# Antibody mutations at the interface with a terminase small subunit

The target was the terminase small subunit from unclassified Caudoviricetes, possibly a single domain of it.

Target sequence: MSIPNLAIRRIRANVTACYLQTQERFEDVINSDQSLKVKRSRLRTLYVQMLTTLSITINVPSLEDLHDMACDLADEIDKELTRVTDELLEEGK

Starting Fv, with heavy chain (HC) and light chain (LC) each numbered sequentially: VH: EVKLDETGGGLVQPGRPMKLSCVASGFTDLPKRMNWVRQSPEKGLEWVAQINKNTIFRETYYSDSVKGRFTISRDDSKSSVYLQMNNLRVEDMGIYYCTGTEGDDEYWGQGTSVTVSS VL: DVVMTQTPLSLPVSLGDQASISCRSSQSLLGALDINFLRWYLQKPGQSPKVLIYKASNRESGVPDRFSGSGSGTDFTLKISRVEAEDLGVYFCSQDLQRPYTFGGGTKLEIK

This is the structural model for those sequences.
């Protein structure tokens, strides 16, 4: 295995681990009984983690599959973050 | 029932522009990834372009054969996707399909015909 | 670019026959999470393609269980256990592992 191929495999492994951890934590937030303020804070953290993953994977041909998956998860987190944020605004009225 | 409807095709001379539209109906939101795929007898099915849901990185992708000439865009408020085709060539001729994915499902429109003839 | 090669080009059958269509890719389609980024489509005359199988082996919603996909890496197979008249048309495979997404040349399933 060449040095470039080893580096890509390590990047893929790290991104994959981050994706799976974020997905697990996202499902935990959705299913939790925590307050909306706590959920919003946790969702913001997960969203930033996925944006970081996107910045690592974007425009890398050998990472397109992981990039697309990370985009989808980021969009799901953003959708839920928006819903929780809107619900908090309605409660403040 | 979900549906993708392409319009805007027709006859055009080489070197001229044409704009295709795709209107989605029956979806809660436009699918995250939207594509244009064309079909011709000579080349079969060819992926042309993709636009992702509006993200911070504004991701669009093009096949090499259309890069620089075609522009994909989306307007989520109108549930619509567009393909601006500039400097059309005879090899661009074919049926153009709008496609999208939602969860595990994939949707195709019925296609709009583009004829490029001098 | 990933080249997708289908065989056969034409597959004549009698109704009730089993049918098998092969798709090979020029490079492995095994990607993230051990997913094979391979799809199968049916295009009936005068219609657009409709997806049958995604991720090599998963049936799309509404697709009958007589359709099954198998294979991994570079070699994939679509099987139809008992061909019905509604199954006639042109079958395509495609890859969505990397851009440009590419399609096989098609296999026409037709009556003998």
């Amino acid at each position: 295995m060449s040095i470039p191929n080893l580096a890509i495999r390590r990047i893929r492994a790290n991104v994959t681990a981050c994706y799976l951890q974020t997905q697990e934590r996202f499902e935990d937030v959705i299913n939790s009984d925590q307050s909306l303020k706590v959920k919003r804070s946790r969702l913001r953290t997960l969203y930033v983690q996925m944006l970081t993953t996107l910045s690592i994977t974007i425009n890398v041909p050998s990472l397109e599959d992981l990039h697309d998956m990370a985009c989808d998860l980021a969009d799901e987190i953003d959708k839920e973050l928006t819903r929780v944020t809107d619900e908090l605004l309605e409660e403040g009225k | 029932e979900v549906k993708l409807d392409e319009t805007g095709g027709g006859l055009v001379q080489p070197g001229r522009p044409m704009k295709l539209s795709c209107v989605a109906s029956g979806f809660t939101d436009l699918p995250k990834r939207m594509n244009w795929v064309r079909q011709s007898p000579e080349k079969g099915l060819e992926w042309v372009a993709q636009i992702n849901k509006n993200t911070i990185f504004r991701e669009t992708y093009y096949s090499d054969s259309v890069k620089g000439r075609f522009t994909i865009s989306r307007d989520d408020s109108k549930s619509s996707v567009y393909l601006q085709m500039n400097n059309l060539r005879v090899e661009d001729m074919g049926i153009y399909y709008c496609t999208g994915t939602e969860g595990d499902d994939e949707y195709w429109g019925q296609g709009t015909s583009v004829t490029v003839s001098s | 670019d990933v080249v997708m090669t289908q065989t056969p080009l034409s597959l004549p059958v009698s109704l009730g026959d089993q049918a098998s269509i092969s798709c090979r890719s020029s490079q492995s389609l095994l990607g993230a999470l051990d997913i094979n980024f391979l799809r199968w489509y049916l295009q009936k005359p005068g219609q657009s393609p409709k997806v049958l199988i995604y991720k090599a082996s998963n049936r799309e919603s509404g697709v009958p269980d007589r359709f099954s996909g198998s294979g991994s890496g570079t070699d994939f197979t679509l099987k139809i256990s008992r061909v019905e008249a509604e199954d006639l048309g042109v079958y395509f495979c495609s890859q969505d592992l990397q851009r440009p997404y590419t399609f096989g040349g098609g296999t026409k399933l037709e009556i003998k």

All structures and outcomes below were computed, so "better" and "poorer" reflect predictions rather than measured affinities.

## HC and LC loops along the acidic helix

Step 1 introduced HC K32N/G103K. K32 had contacted target D72 and D75 and formed a salt bridge with E76, while G103 had no steady contact. Predicted affinity increased, and this design became the template. N32 hydrogen-bonded to D72 and K103 took over the E76 bridge, suggesting that the pair served this acidic patch better.

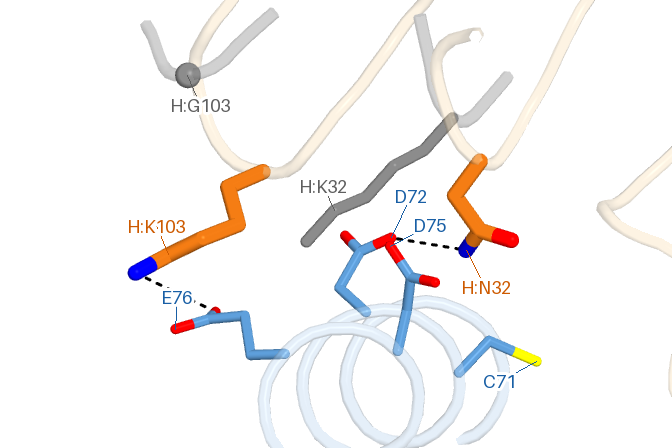
HC K32N/G103K near target C71, D72, D75 and E76, with old side chains gray, new ones orange and target residues blue. Throughout, dashed lines are the polar contacts of just the one model drawn; some don't hold up in repeat predictions, and the text doesn't count them.

Step 2 made LC A32R/L97I. Both original residues touched target D65, and A32 also lay against L66 and M69. The variant was a far poorer predicted binder. R32 lost M69, and I97 only grazed E64 and D65. Arginine may have been unwelcome near target R12, though neither mutation was isolated.

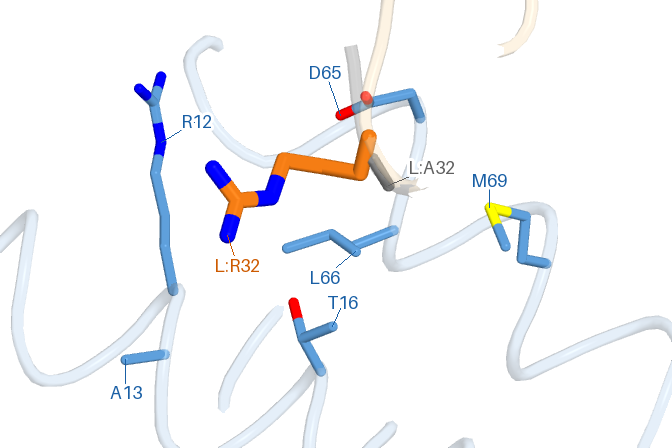
LC A32R with target R12, A13, T16, D65, L66 and M69.

In step 3, HC D29F/E102D replaced an aspartate that skimmed target K79 and a glutamate salt-bridged to it. The calculation favored the pair, which was carried forward. F29 rested on K79 and T82, while D102 kept the bridge despite nearby D75 and E76. The added nonpolar contact plausibly helped.

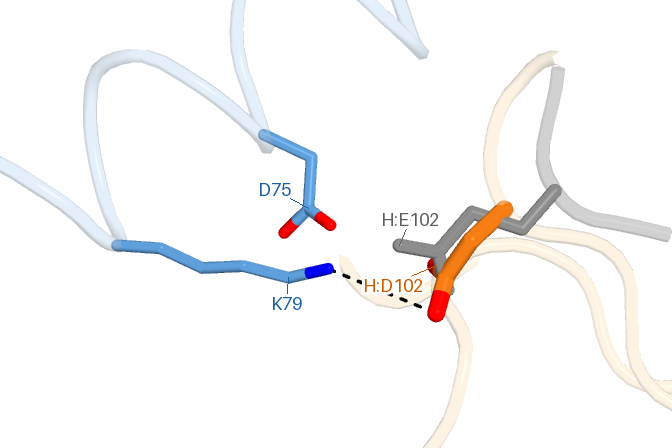
HC E102D with target D75 and K79.

Step 4, LC E60D/D96N, changed two residues without steady target contacts. Predicted affinity was essentially unchanged, and the template stayed. Neither replacement engaged the target.

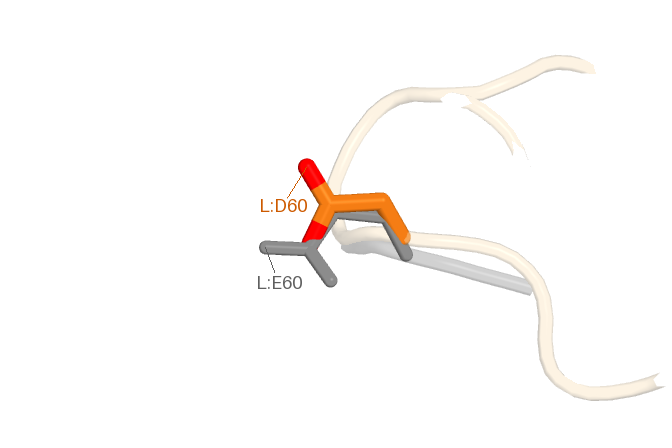
LC E60D, with no target residue close enough to draw.

Step 5 combined HC D102Q with LC F37D/L97E. D102 had bridged to target K79, and F37 and L97 had flanked target D65. Predicted affinity decreased sharply. Q102 lost the bridge, D37 made no steady contact, and E97 placed a negative charge beside D65. Lost packing and poorer charge matching probably both contributed.

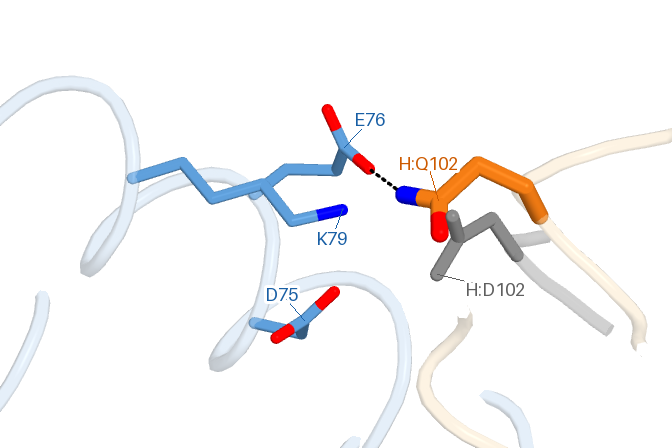
HC D102Q with target D75, E76 and K79.

## Salt bridges and nonpolar contacts across both chains

Step 6 paired HC R33H with LC L33I/R99H. R33 had formed a salt bridge with target D72, and R99 with E64 and D68, while L33 covered Y19, L20 and M69. The combination was predicted to weaken binding. The histidines offered hydrogen bonds instead of bridges, and I33 lost Y19. Mostly neutral histidine probably matched the carboxylates less well.

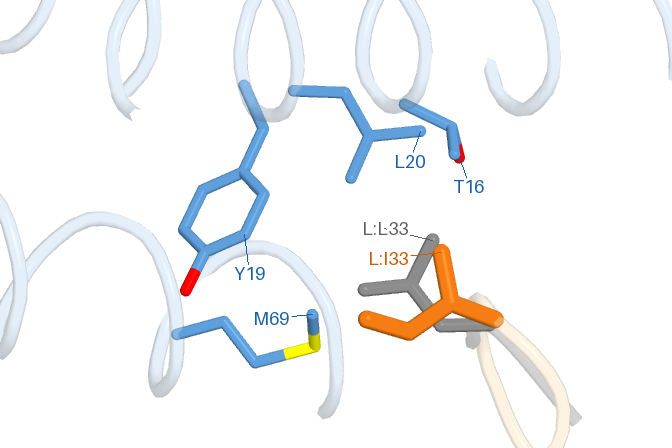
LC L33I with target T16, Y19, L20 and M69.

Step 7 joined HC F29W to LC R99Y/Y101F, altering the ring on target K79 and T82, the arginine at E64 and D68, and a tyrosine just brushing D68. The calculation disfavored it. W29 and F101 kept similar contacts, but Y99 replaced the salt bridges with packing and a hydrogen bond to D68, making lost charge a likely cause.

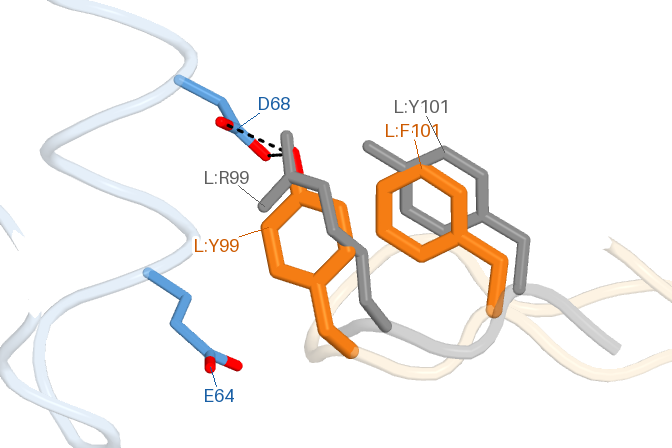
LC R99Y/Y101F with target E64 and D68.

Step 8 was HC F29L/K53T/I56V. F29 had covered target K79 and T82, K53 had bridged to D75, and I56 had touched L51. These mutations were expected to hurt. V56 still reached L51, but L29 lost T82 and T53 lost the bridge, so the shorter reach at either position could have been responsible.

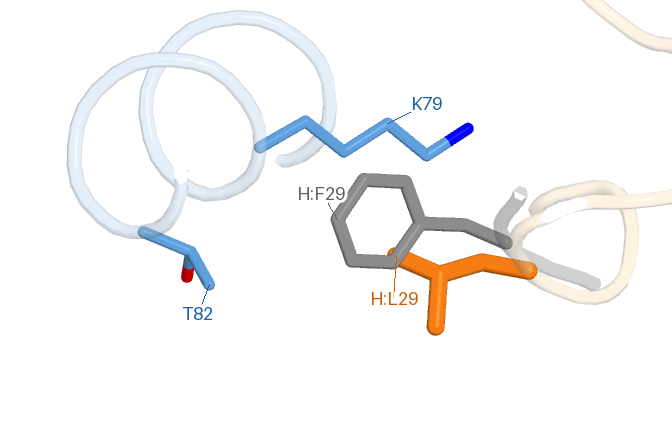
HC F29L with target K79 and T82.

Step 9 brought together HC N32G/R33Q and LC L33G. The HC pair had held target D72, and L33 had covered Y19, L20 and M69. Predicted affinity fell steeply. Q33 kept only a hydrogen bond to D72, the glycines scarcely reached the target, and the HC K53 bridge disappeared. Small gains elsewhere apparently could not replace the lost charge and packing.

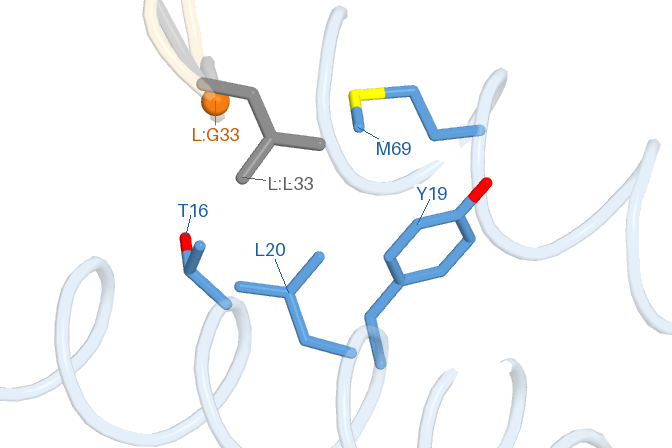
LC L33G with target T16, Y19, L20 and M69.

Step 10, HC F29D/K103G, restored two starting residues. F29 had rested on target K79 and T82, whereas K103 now only skimmed D72. The result was a poorer predicted binder. D29 hardly met K79, G103 made no steady contact, and HC N32 and K53 lost their polar bonds. This suggested that at least one of the earlier mutations had been useful.

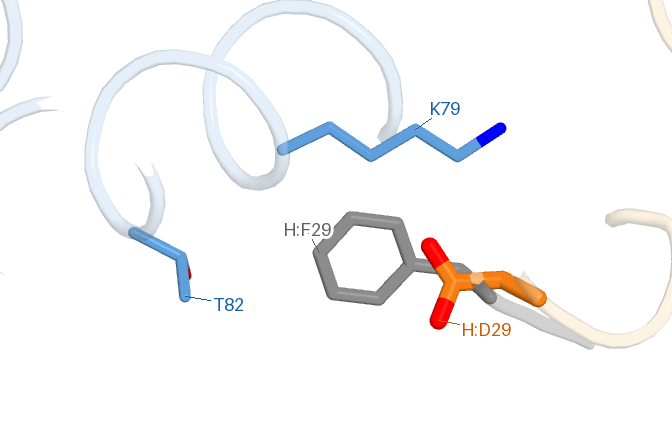
HC F29D with target K79 and T82.

Step 11 made LC F37I/R99E/Y101F. F37 had lain against target D65, R99 had bridged E64 and D68, and Y101 had brushed D68. The calculation strongly disfavored the set. I37 and F101 lacked steady contacts, and E99 sat close to E64, probably turning attraction into repulsion.

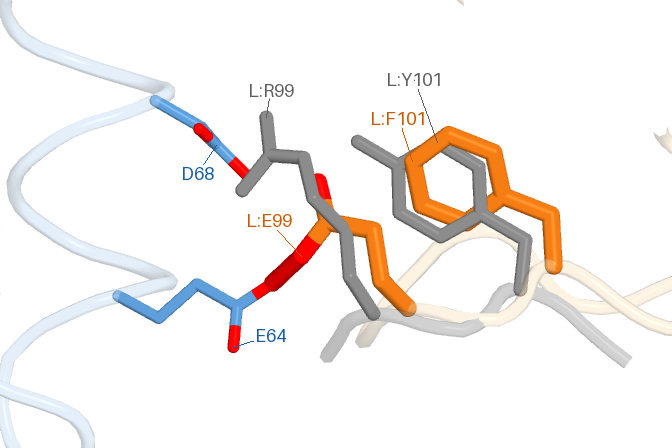
LC R99E/Y101F with target E64 and D68.

## CDR-H2 and CDR-L3

In step 12, HC I56T/F57Y altered the residues facing target L51 (I56) and L54, S55 and I58 (F57). Predicted binding held steady, and the template was retained. T56 largely withdrew from L51, while Y57 added it to the ring's contacts, perhaps compensating.

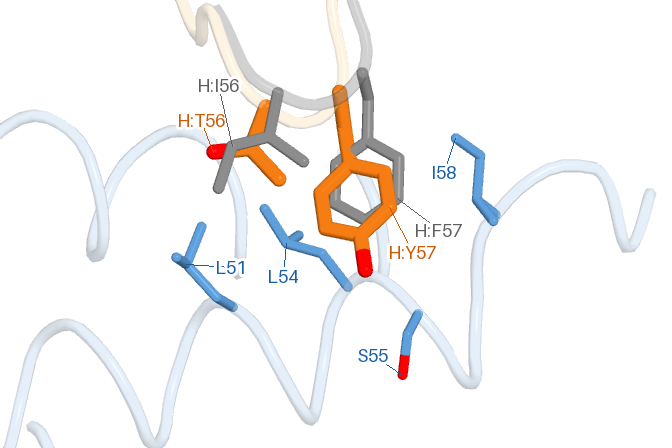
HC I56T/F57Y with target L51, L54, S55 and I58.

Step 13, LC L97A/R99S, shortened the leucine on target D65 and the arginine bridging E64 and D68. Predicted affinity decreased. A97 made only glancing contact, and S99 hydrogen-bonded to E64 without reaching D68. Both packing and charge pairing had diminished, which could explain the decline.

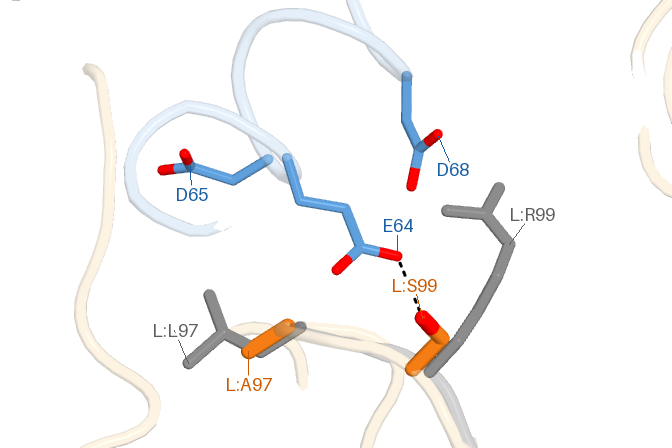
LC L97A/R99S with target E64, D65 and D68.

Step 14 replaced the same two residues through LC L97F/R99N. This too was predicted to weaken binding. F97 preserved the contact with target D65, N99 hydrogen-bonded to E64, and LC Y101 gained a hydrogen bond to D68. Neutral bonds again seemed insufficient to replace the arginine.

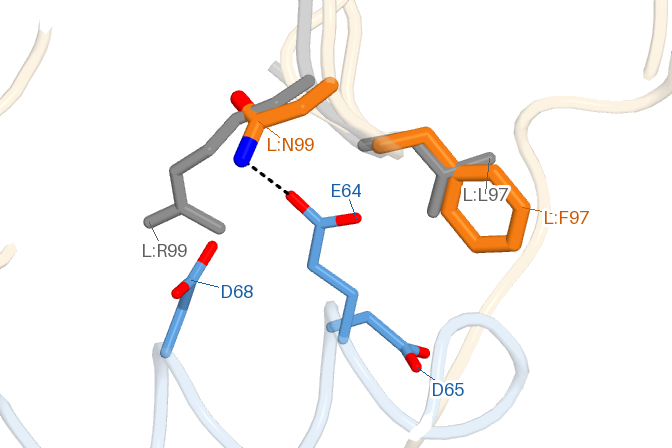
LC L97F/R99N with target E64, D65 and D68.

## CDR-L1 and the HC loops

Step 15 combined HC D102R with LC A32H. D102 had paired with target K79, and A32 had touched D65, L66 and M69. The pair was expected to hurt. R102 bridged to E76 but stood near the like charge of K79, while H32 gained R12 and L63 and lost M69. Repulsion or the missing M69 contact may have outweighed the gains.

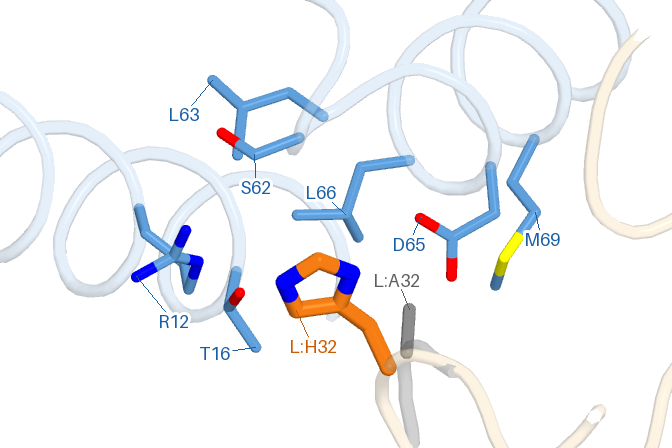
LC A32H with target R12, T16, S62, L63, D65, L66 and M69.

Step 16 introduced LC G31Q/A32D. G31 had grazed target R12 and D65, next to A32 on D65, L66 and M69. The calculation showed no clear preference, so the template stood. Q31 engaged D65 and M69, and D32 bridged to R12, but LC L33 and I35 lost M69. Gains and losses appeared to cancel.

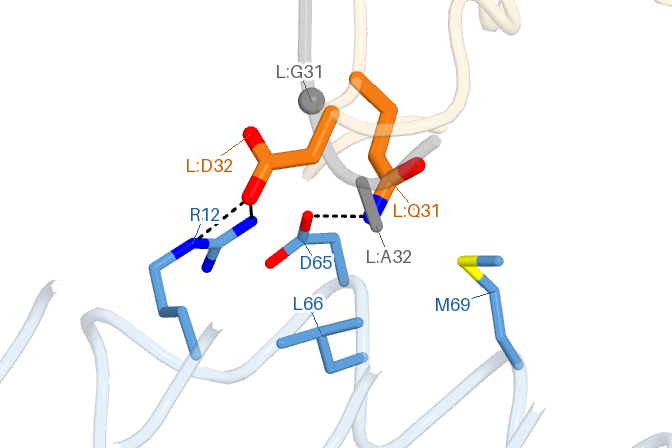
LC G31Q/A32D with target R12, D65, L66 and M69.

Step 17 comprised HC L30M/T55E and LC D96N, all at positions without steady target contacts. The set was predicted to strengthen binding and became the template. None of the new residues engaged the target, although HC F29 now also reached target R83. An indirect effect on loop shape was possible, but the contacts did not establish a cause.

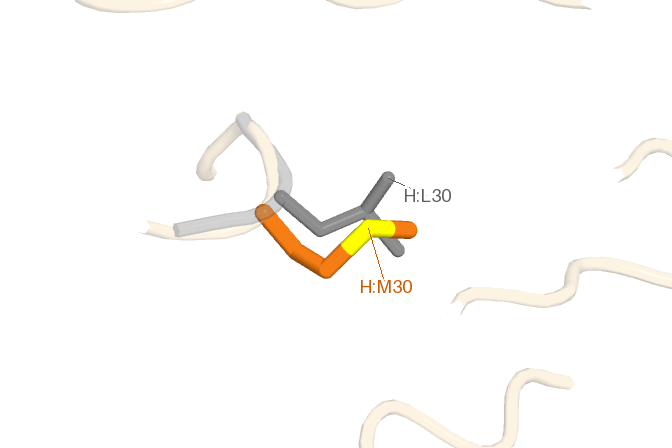
HC L30M, with no target residue close enough to draw.

Step 18 paired HC R33I/I56L with LC G31L. R33 had bound target D72 and the D68 backbone, I56 had touched L51, and G31 had grazed R12 and D65. Predicted affinity dropped greatly. The variant could not be placed reliably on the target, leaving its contacts unknown. Removing the charged partner of D72 was a plausible cause.

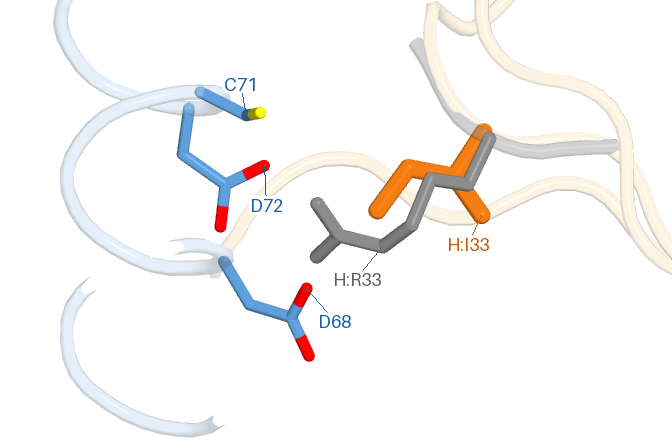
HC R33I, laid onto the earlier design's pose, with target D68, C71 and D72.

## The interface as a whole

The best design came from step 17 and carried HC D29F/L30M/K32N/T55E/E102D/G103K and LC D96N. It was a far better predicted binder than the starting Fv, and its interface was modelled with confidence.

Final design: VH: EVKLDETGGGLVQPGRPMKLSCVASGFTFMPNRMNWVRQSPEKGLEWVAQINKNEIFRETYYSDSVKGRFTISRDDSKSSVYLQMNNLRVEDMGIYYCTGTDKDDEYWGQGTSVTVSS VL: DVVMTQTPLSLPVSLGDQASISCRSSQSLLGALDINFLRWYLQKPGQSPKVLIYKASNRESGVPDRFSGSGSGTDFTLKISRVEAEDLGVYFCSQNLQRPYTFGGGTKLEIK

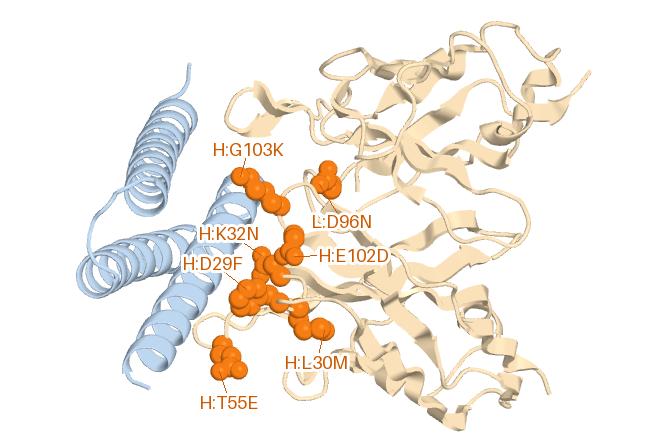
The whole final complex, with the target pale blue, the binder pale orange and side chains that differ from the start as orange spheres.

The predictions favored positive side chains along the target's acidic helix: LC R99 at E64 and D68, HC R33 and K103 at D72, and HC K53 at D75. HC N32 added a hydrogen bond to D72, HC E59 bonded to H67, and an acid at HC 102 complemented K79.

Around these charges, the favored designs placed an aromatic HC 29 on target K79, T82 and R83, and an aromatic HC 57 on L51, L54 and S55. LC L33 covered Y19, L20 and M69, while LC F37 and L97 flanked D65.

Because mutations came in groups, individual contributions remained inferences. The calculations argued against removing the charge at HC 33 or LC 99, making HC 102 neutral or basic, stripping back the nonpolar contacts, or placing acids at LC 37, 97 or 99 near target E64 and D65.